# An antibody Fv against an ATP synthase delta/epsilon domain

The target was a Bacteroidota protein containing the N-terminal domain of the ATP synthase F1 delta/epsilon subunit.

Target sequence: MKLEIISPEKTYFKGDVDSVTLPGILGPFQILNNHAPLISLLTKGLIEFSTNGHIKEMKISDGFVEVSNNNITVCIDPIKKKVKLDE

Starting Fv: VH: QVQLVQSGAEVKKPGSSVKVSCKASGYTSGFYAISWVRQAPGQGLEYLGIIIVFIKTINYNEKFKGRVTITADKSTSTAYMELSSLRSEDTAVYYCARINLRRSSPYYGFEVWGQGTMVTVSS VL: DVVMTQSPLSLPVTLGQPASISCRSSQSLLDSFQVIILYWFQQRPGQSPRRLIYEVSKRDSGVPDRFSGSGSGTDFTLKISRVEAEDVGVYYCMQFNFRQSTFGQGTKLEIK

The site lay mostly on strands, where hydrophobic Leu38, Ile39, Leu41, Phe64 and Cys75 were accompanied by acidic Asp62, Glu66 and Asp77. Loops contributed Pro8, Ile25 and Leu26.

Binder residues are marked HC (heavy chain) or LC (light chain) and numbered sequentially along each chain; unmarked residues belong to the target. All structures and binding outcomes here were predicted, and none was measured. Each step was compared with the baseline, the best design so far, beginning with the starting Fv.

## Step 1: HC Y107G

HC Tyr107, in CDR-H3, rested against Leu41. The binder with glycine there was expected to bind about as avidly as the baseline and was not kept. Glycine made no steady contact, but the pose shifted, bringing HC Arg103 to Thr43 and LC Phe33 to His35, which may have compensated.

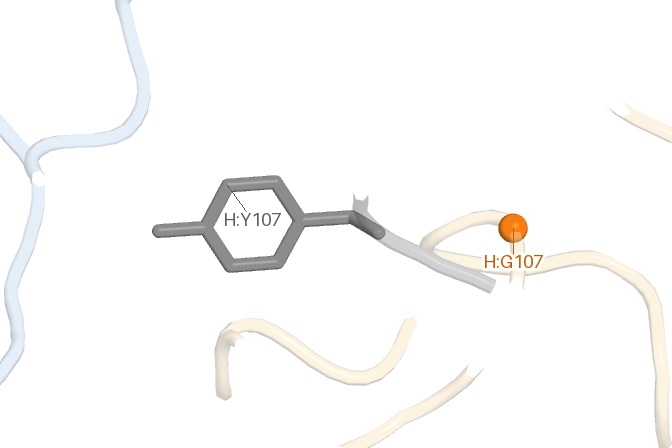
HC Y107G, with the old binder overlaid on the new pose; close-ups show old side chains gray, new ones orange and target residues blue, though none is near enough here. Only one of the repeated predictions is pictured each time, with dashes for its possible hydrogen bonds; the text counts only contacts that most of the models share.

## Step 2: HC F31M

In CDR-H1, HC Phe31 touched Ser7, Pro8, Phe64 and Cys75. Benchmarked against the baseline, the methionine variant ranked about equally for predicted binding and was set aside. Methionine kept Phe64 and Cys75 while trading the other contacts for Ile76 and Asp77, apparently an even exchange.

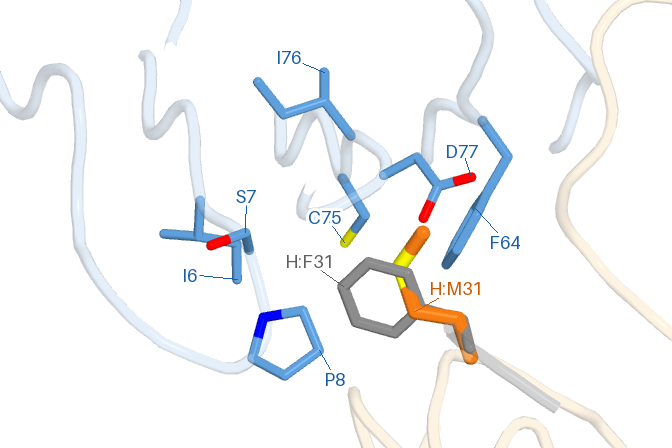
HC F31M among Ser7, Pro8, Phe64, Cys75, Ile76 and Asp77.

## Step 3: HC R103Y

HC Arg103, in CDR-H3, only grazed Asp62. Predicted affinity with tyrosine was greatly improved, and this variant became the baseline. The ring lay against Ile25 and Leu41, while HC Leu101 gained Leu41 and HC Phe54 gained Cys75. A poorly engaged charge had given way to a ring that probably buried more hydrophobic surface.

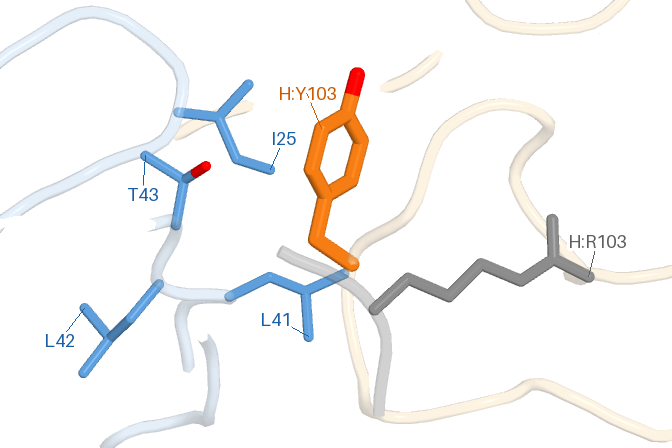
HC R103Y near Ile25, Leu41, Leu42 and Thr43, with the old binder overlaid on the new pose.

## Step 4: HC I52L + LC R99Y

HC Ile52, in CDR-H2, contacted Ile39 and Phe64; LC Arg99, in CDR-L3, scarcely reached Pro37. Grafting both mutations onto the baseline left its modelled grip about unchanged, and the pair was not adopted. Leucine kept the same partners. Tyrosine met Pro37, Leu38 and Ile39 and hydrogen-bonded to the backbone of the latter two. Why these additions brought no gain was unclear.

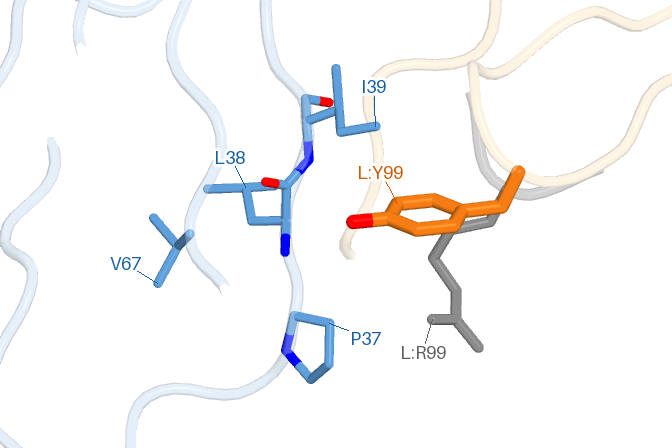
LC R99Y beside Pro37, Leu38, Ile39 and Val67.

## Step 5: HC F54M

HC Phe54, in CDR-H2, lay against Ile6, Pro8 and Cys75. With methionine in place, the binder was predicted to underperform the baseline, which stood. Methionine touched Pro8 and Phe64, while HC Phe31 lost Pro8 and HC Tyr103 lost Leu41. In this setting, the mutation seemed to disturb packing beyond its own position.

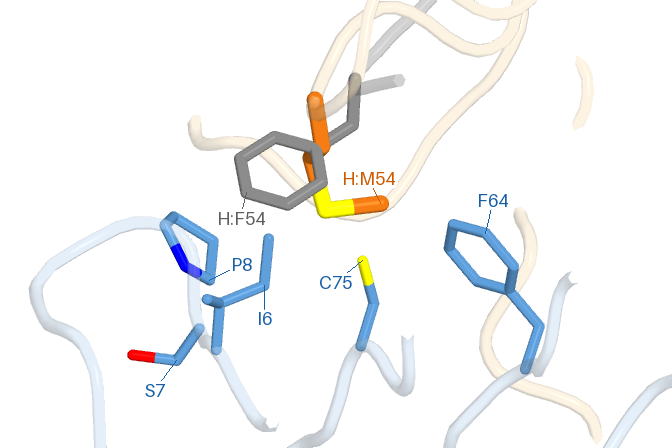
HC F54M near Ile6, Pro8, Phe64 and Cys75.

## Step 6: HC Y27K

HC Tyr27, in CDR-H1, made only glancing contact with Lys80. The lysine variant was expected to bind less avidly than the baseline and was dropped. Lysine found no steady partner, and HC Phe31 lost Asp77. Repulsion from Lys80 and Lys82, or poorer support for the CDR loop, might have contributed.

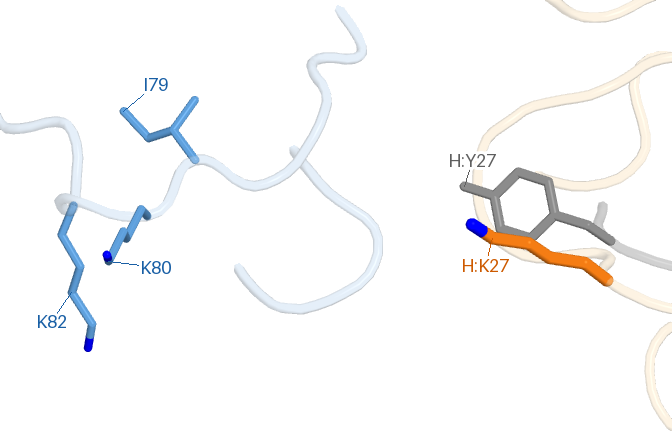
HC Y27K with Ile79, Lys80 and Lys82.

## Step 7: HC F31D + HC Y107L

HC Phe31 now touched Pro8, Phe64, Cys75, Ile76 and Asp77, and HC Tyr107 still met Leu41. Against the baseline, this variant ranked far lower for predicted binding and was rejected. No reliable placement on the target emerged, so new contacts could not be read. An acid facing hydrophobic residues and Asp77 was a plausible cause, particularly as HC Tyr107 had earlier been dispensable, but neither mutation was tested alone.

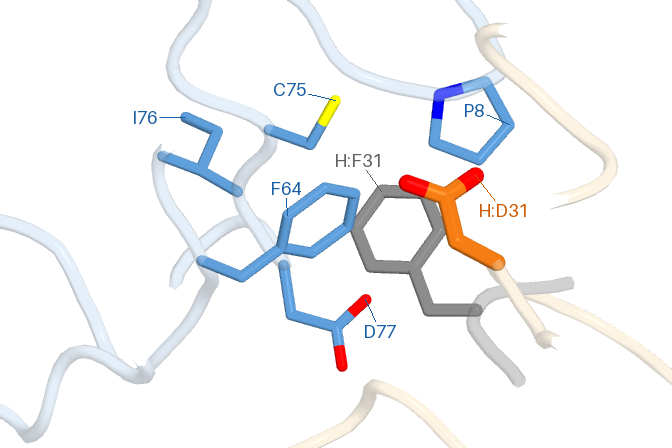
HC F31D with Pro8, Phe64, Cys75, Ile76 and Asp77.

## Step 8: LC L30M + LC F98V

LC Leu30, in CDR-L1, had no persistent target contact, whereas LC Phe98, in CDR-L3, spanned Ile39 and Leu41. Predicted affinity for the pair was severely compromised, and the baseline stayed. Methionine reached Leu26, but valine held only Ile39, which HC Ile52 no longer touched. Losing the ring's coverage may have outweighed the added contact, although the two effects were not separated.

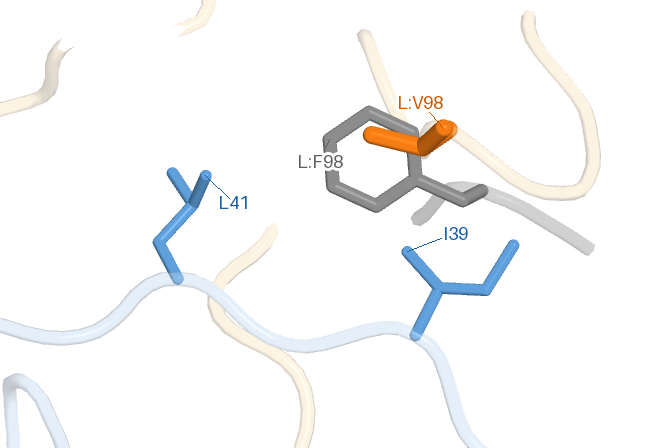
LC F98V beside Ile39 and Leu41.

## Step 9: HC T57H

HC Thr57, in CDR-H2, touched and hydrogen-bonded to Glu66. Introducing histidine loosened the baseline's predicted grip, so threonine remained. Histidine preserved the hydrogen bond and reached Ile39, while HC Ile52 lost that residue. The larger ring may have crowded its neighbour.

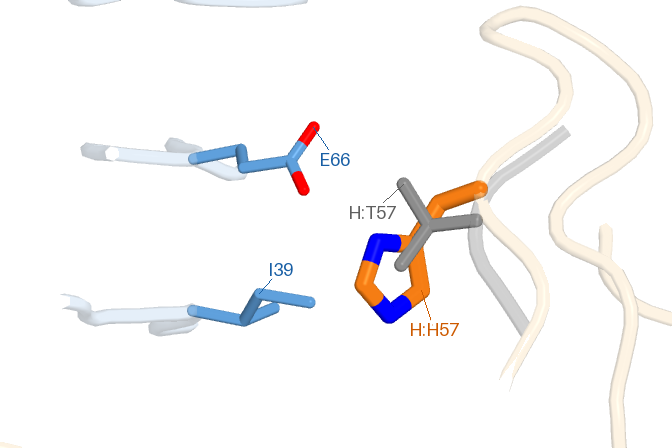
HC T57H beside Ile39 and Glu66.

## Step 10: HC R102N

HC Arg102, in CDR-H3, formed salt bridges with Asp62 and Asp77. With asparagine in place, the binder fell far short of the baseline in predicted binding and was discarded. The shorter, neutral side chain merely brushed both acids, suggesting that arginine's charge and reach mattered.

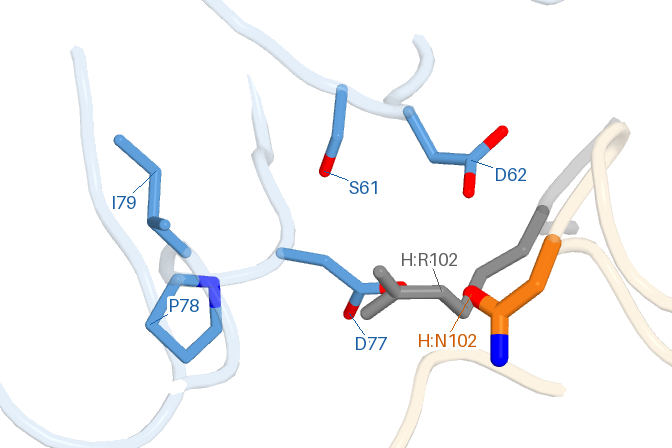
HC R102N near Ser61, Asp62, Asp77 and Pro78.

## Step 11: LC Q34P + LC V35L

In CDR-L1, LC Gln34 touched Leu38, and LC Val35 touched Ile25 and Leu26. The double mutant was expected to bind less avidly than the baseline and was not retained. Proline kept Leu38, but leucine only skimmed Ile25, and HC Arg102 lost its salt bridge to Asp62. A poorer fit against the target loop seemed likely, though either mutation could have caused it.

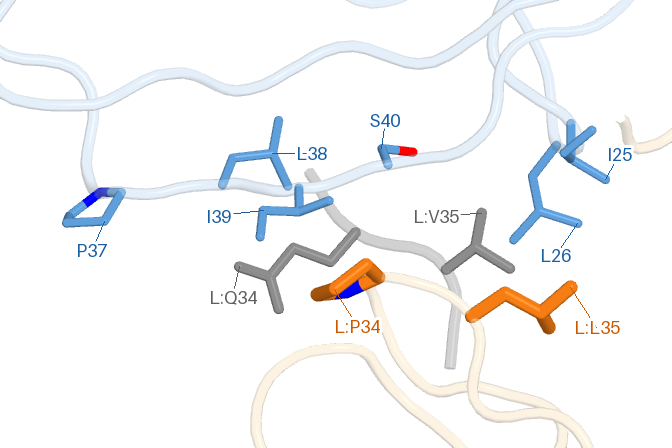
LC Q34P + LC V35L near Ile25, Leu26 and Leu38.

## Step 12: HC F54M + LC V35P

HC Phe54 contacted Ile6, Pro8 and Cys75, while LC Val35 sat against Ile25 and Leu26. Benchmarked against the baseline, the pair ranked higher for predicted binding, and both mutations were carried forward.

In a shifted pose, methionine kept the ring's partners and added Ser7 and Phe64, while proline retained both of valine's. HC Tyr103 and HC Ser104 gained hydrogen bonds to Asp62, which lost its salt bridge with HC Arg102. Because HC F54M alone had ranked lower, the gain presumably depended on proline, either by itself or through a pose that suited methionine.

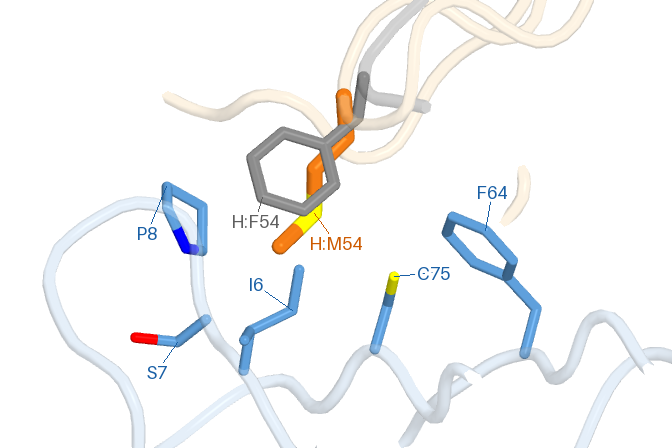
HC F54M among Ile6, Ser7, Pro8, Phe64 and Cys75.

## Step 13: HC F31M + LC R99Y

HC Phe31 touched Pro8, Gly63, Phe64, Cys75, Ile76 and Asp77, and LC Arg99 now met Ile39. With both mutations in place, the binder was predicted to outperform the baseline and replaced it. Methionine kept all those partners except Pro8 and Cys75. Tyrosine lay along Leu38 and Ile39 and hydrogen-bonded to the Leu38 backbone, possibly securing that strand. Each mutation had appeared earlier without benefit, so their combination or the shifted pose may have mattered.

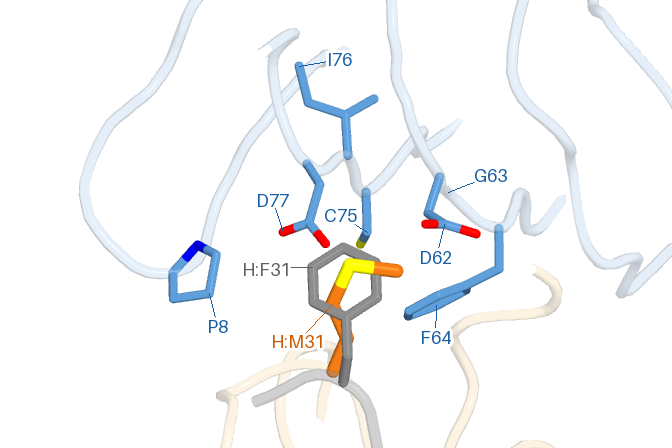
HC F31M near Gly63, Phe64, Ile76 and Asp77.

## Step 14: HC I52L

HC Ile52 still bridged Ile39 and Phe64. Grafting leucine onto the baseline left its computed grip essentially unchanged, so isoleucine stayed. Leucine kept Phe64 but lost Ile39, and HC Met31 lost Ile76. An aliphatic side chain of the same size apparently sufficed.

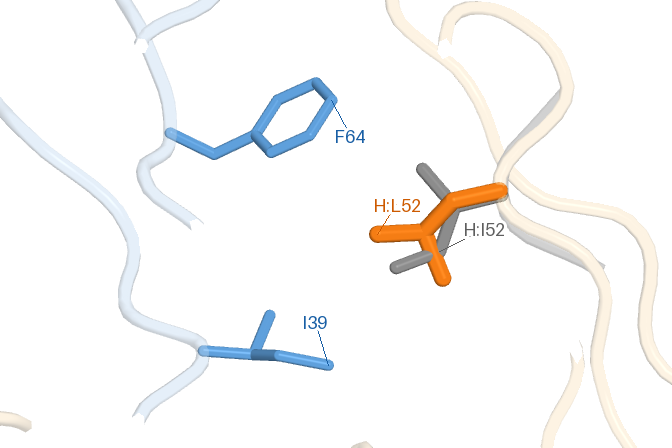
HC I52L beside Ile39 and Phe64.

## Step 15: HC I52W + LC F33T

HC Ile52 contacted Ile39 and Phe64, while LC Phe33, in CDR-L1, rested on Phe29 and Leu38. The binder with both mutations was expected to bind far less avidly than the baseline and was rejected. Tryptophan kept isoleucine's partners, but threonine made no lasting contact, and LC Gln34 lost Ser40 and its hydrogen bond to the Leu41 backbone. Weakened CDR-L1 packing, tryptophan's bulk or both could have been responsible.

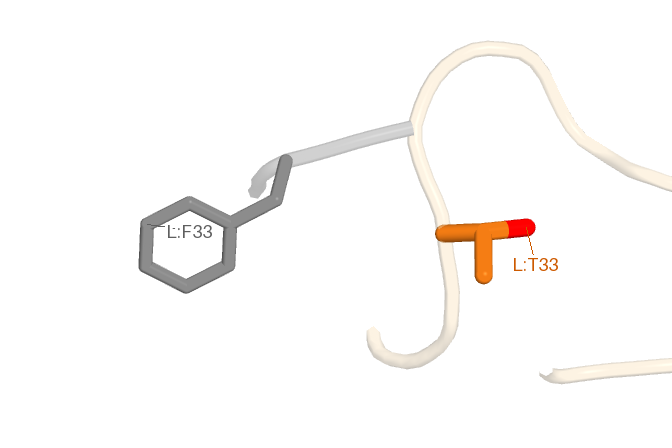
LC F33T, with the old binder overlaid on the new pose and no target residue close enough to draw.

## What the target wanted from a binder

The best design came from step 13 and carried HC F31M + HC F54M + HC R103Y + LC V35P + LC R99Y. It ranked far above the start for predicted binding, with a confidently modelled interface.

Final Fv: VH: QVQLVQSGAEVKKPGSSVKVSCKASGYTSGMYAISWVRQAPGQGLEYLGIIIVMIKTINYNEKFKGRVTITADKSTSTAYMELSSLRSEDTAVYYCARINLRYSSPYYGFEVWGQGTMVTVSS VL: DVVMTQSPLSLPVTLGQPASISCRSSQSLLDSFQPIILYWFQQRPGQSPRRLIYEVSKRDSGVPDRFSGSGSGTDFTLKISRVEAEDVGVYYCMQFNFYQSTFGQGTKLEIK

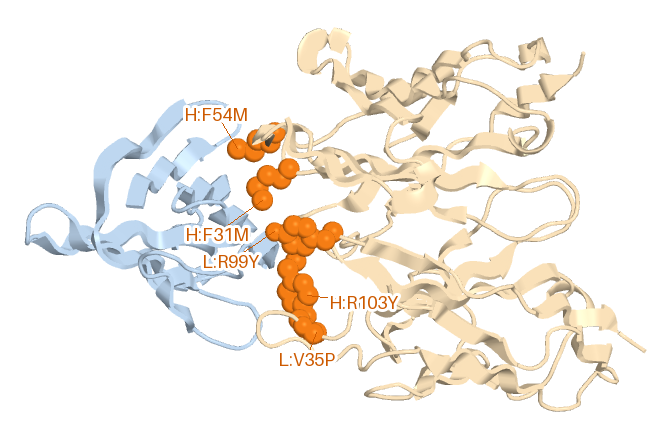
The final complex, with the target pale blue, the binder pale orange and side chains differing from the start as orange spheres.

The predictions favored broad hydrophobic coverage, with aromatic rings at HC 103 against Ile25, LC 98 across Ile39 and Leu41, and LC 33 against Phe29 and Leu38. Only the first was tested in isolation. Around Phe64, they favored isoleucine or leucine at HC 52 and nonpolar side chains at HC 31 and HC 54. The two methionines, LC Pro35 and LC Tyr99 ranked higher only in particular combinations.

At the target's acids, the predictions favored a long cation at HC 102 for Asp77, a small hydrogen-bonding residue at HC 57 for Glu66, and CDR-H3 hydrogen bonds to Asp62. They disfavored asparagine at HC 102, histidine at HC 57 and lysine at HC 27. Paired mutations also cautioned against an acid at HC 31, great bulk at HC 52, small replacements for the LC phenylalanines, and LC Q34P + LC V35L.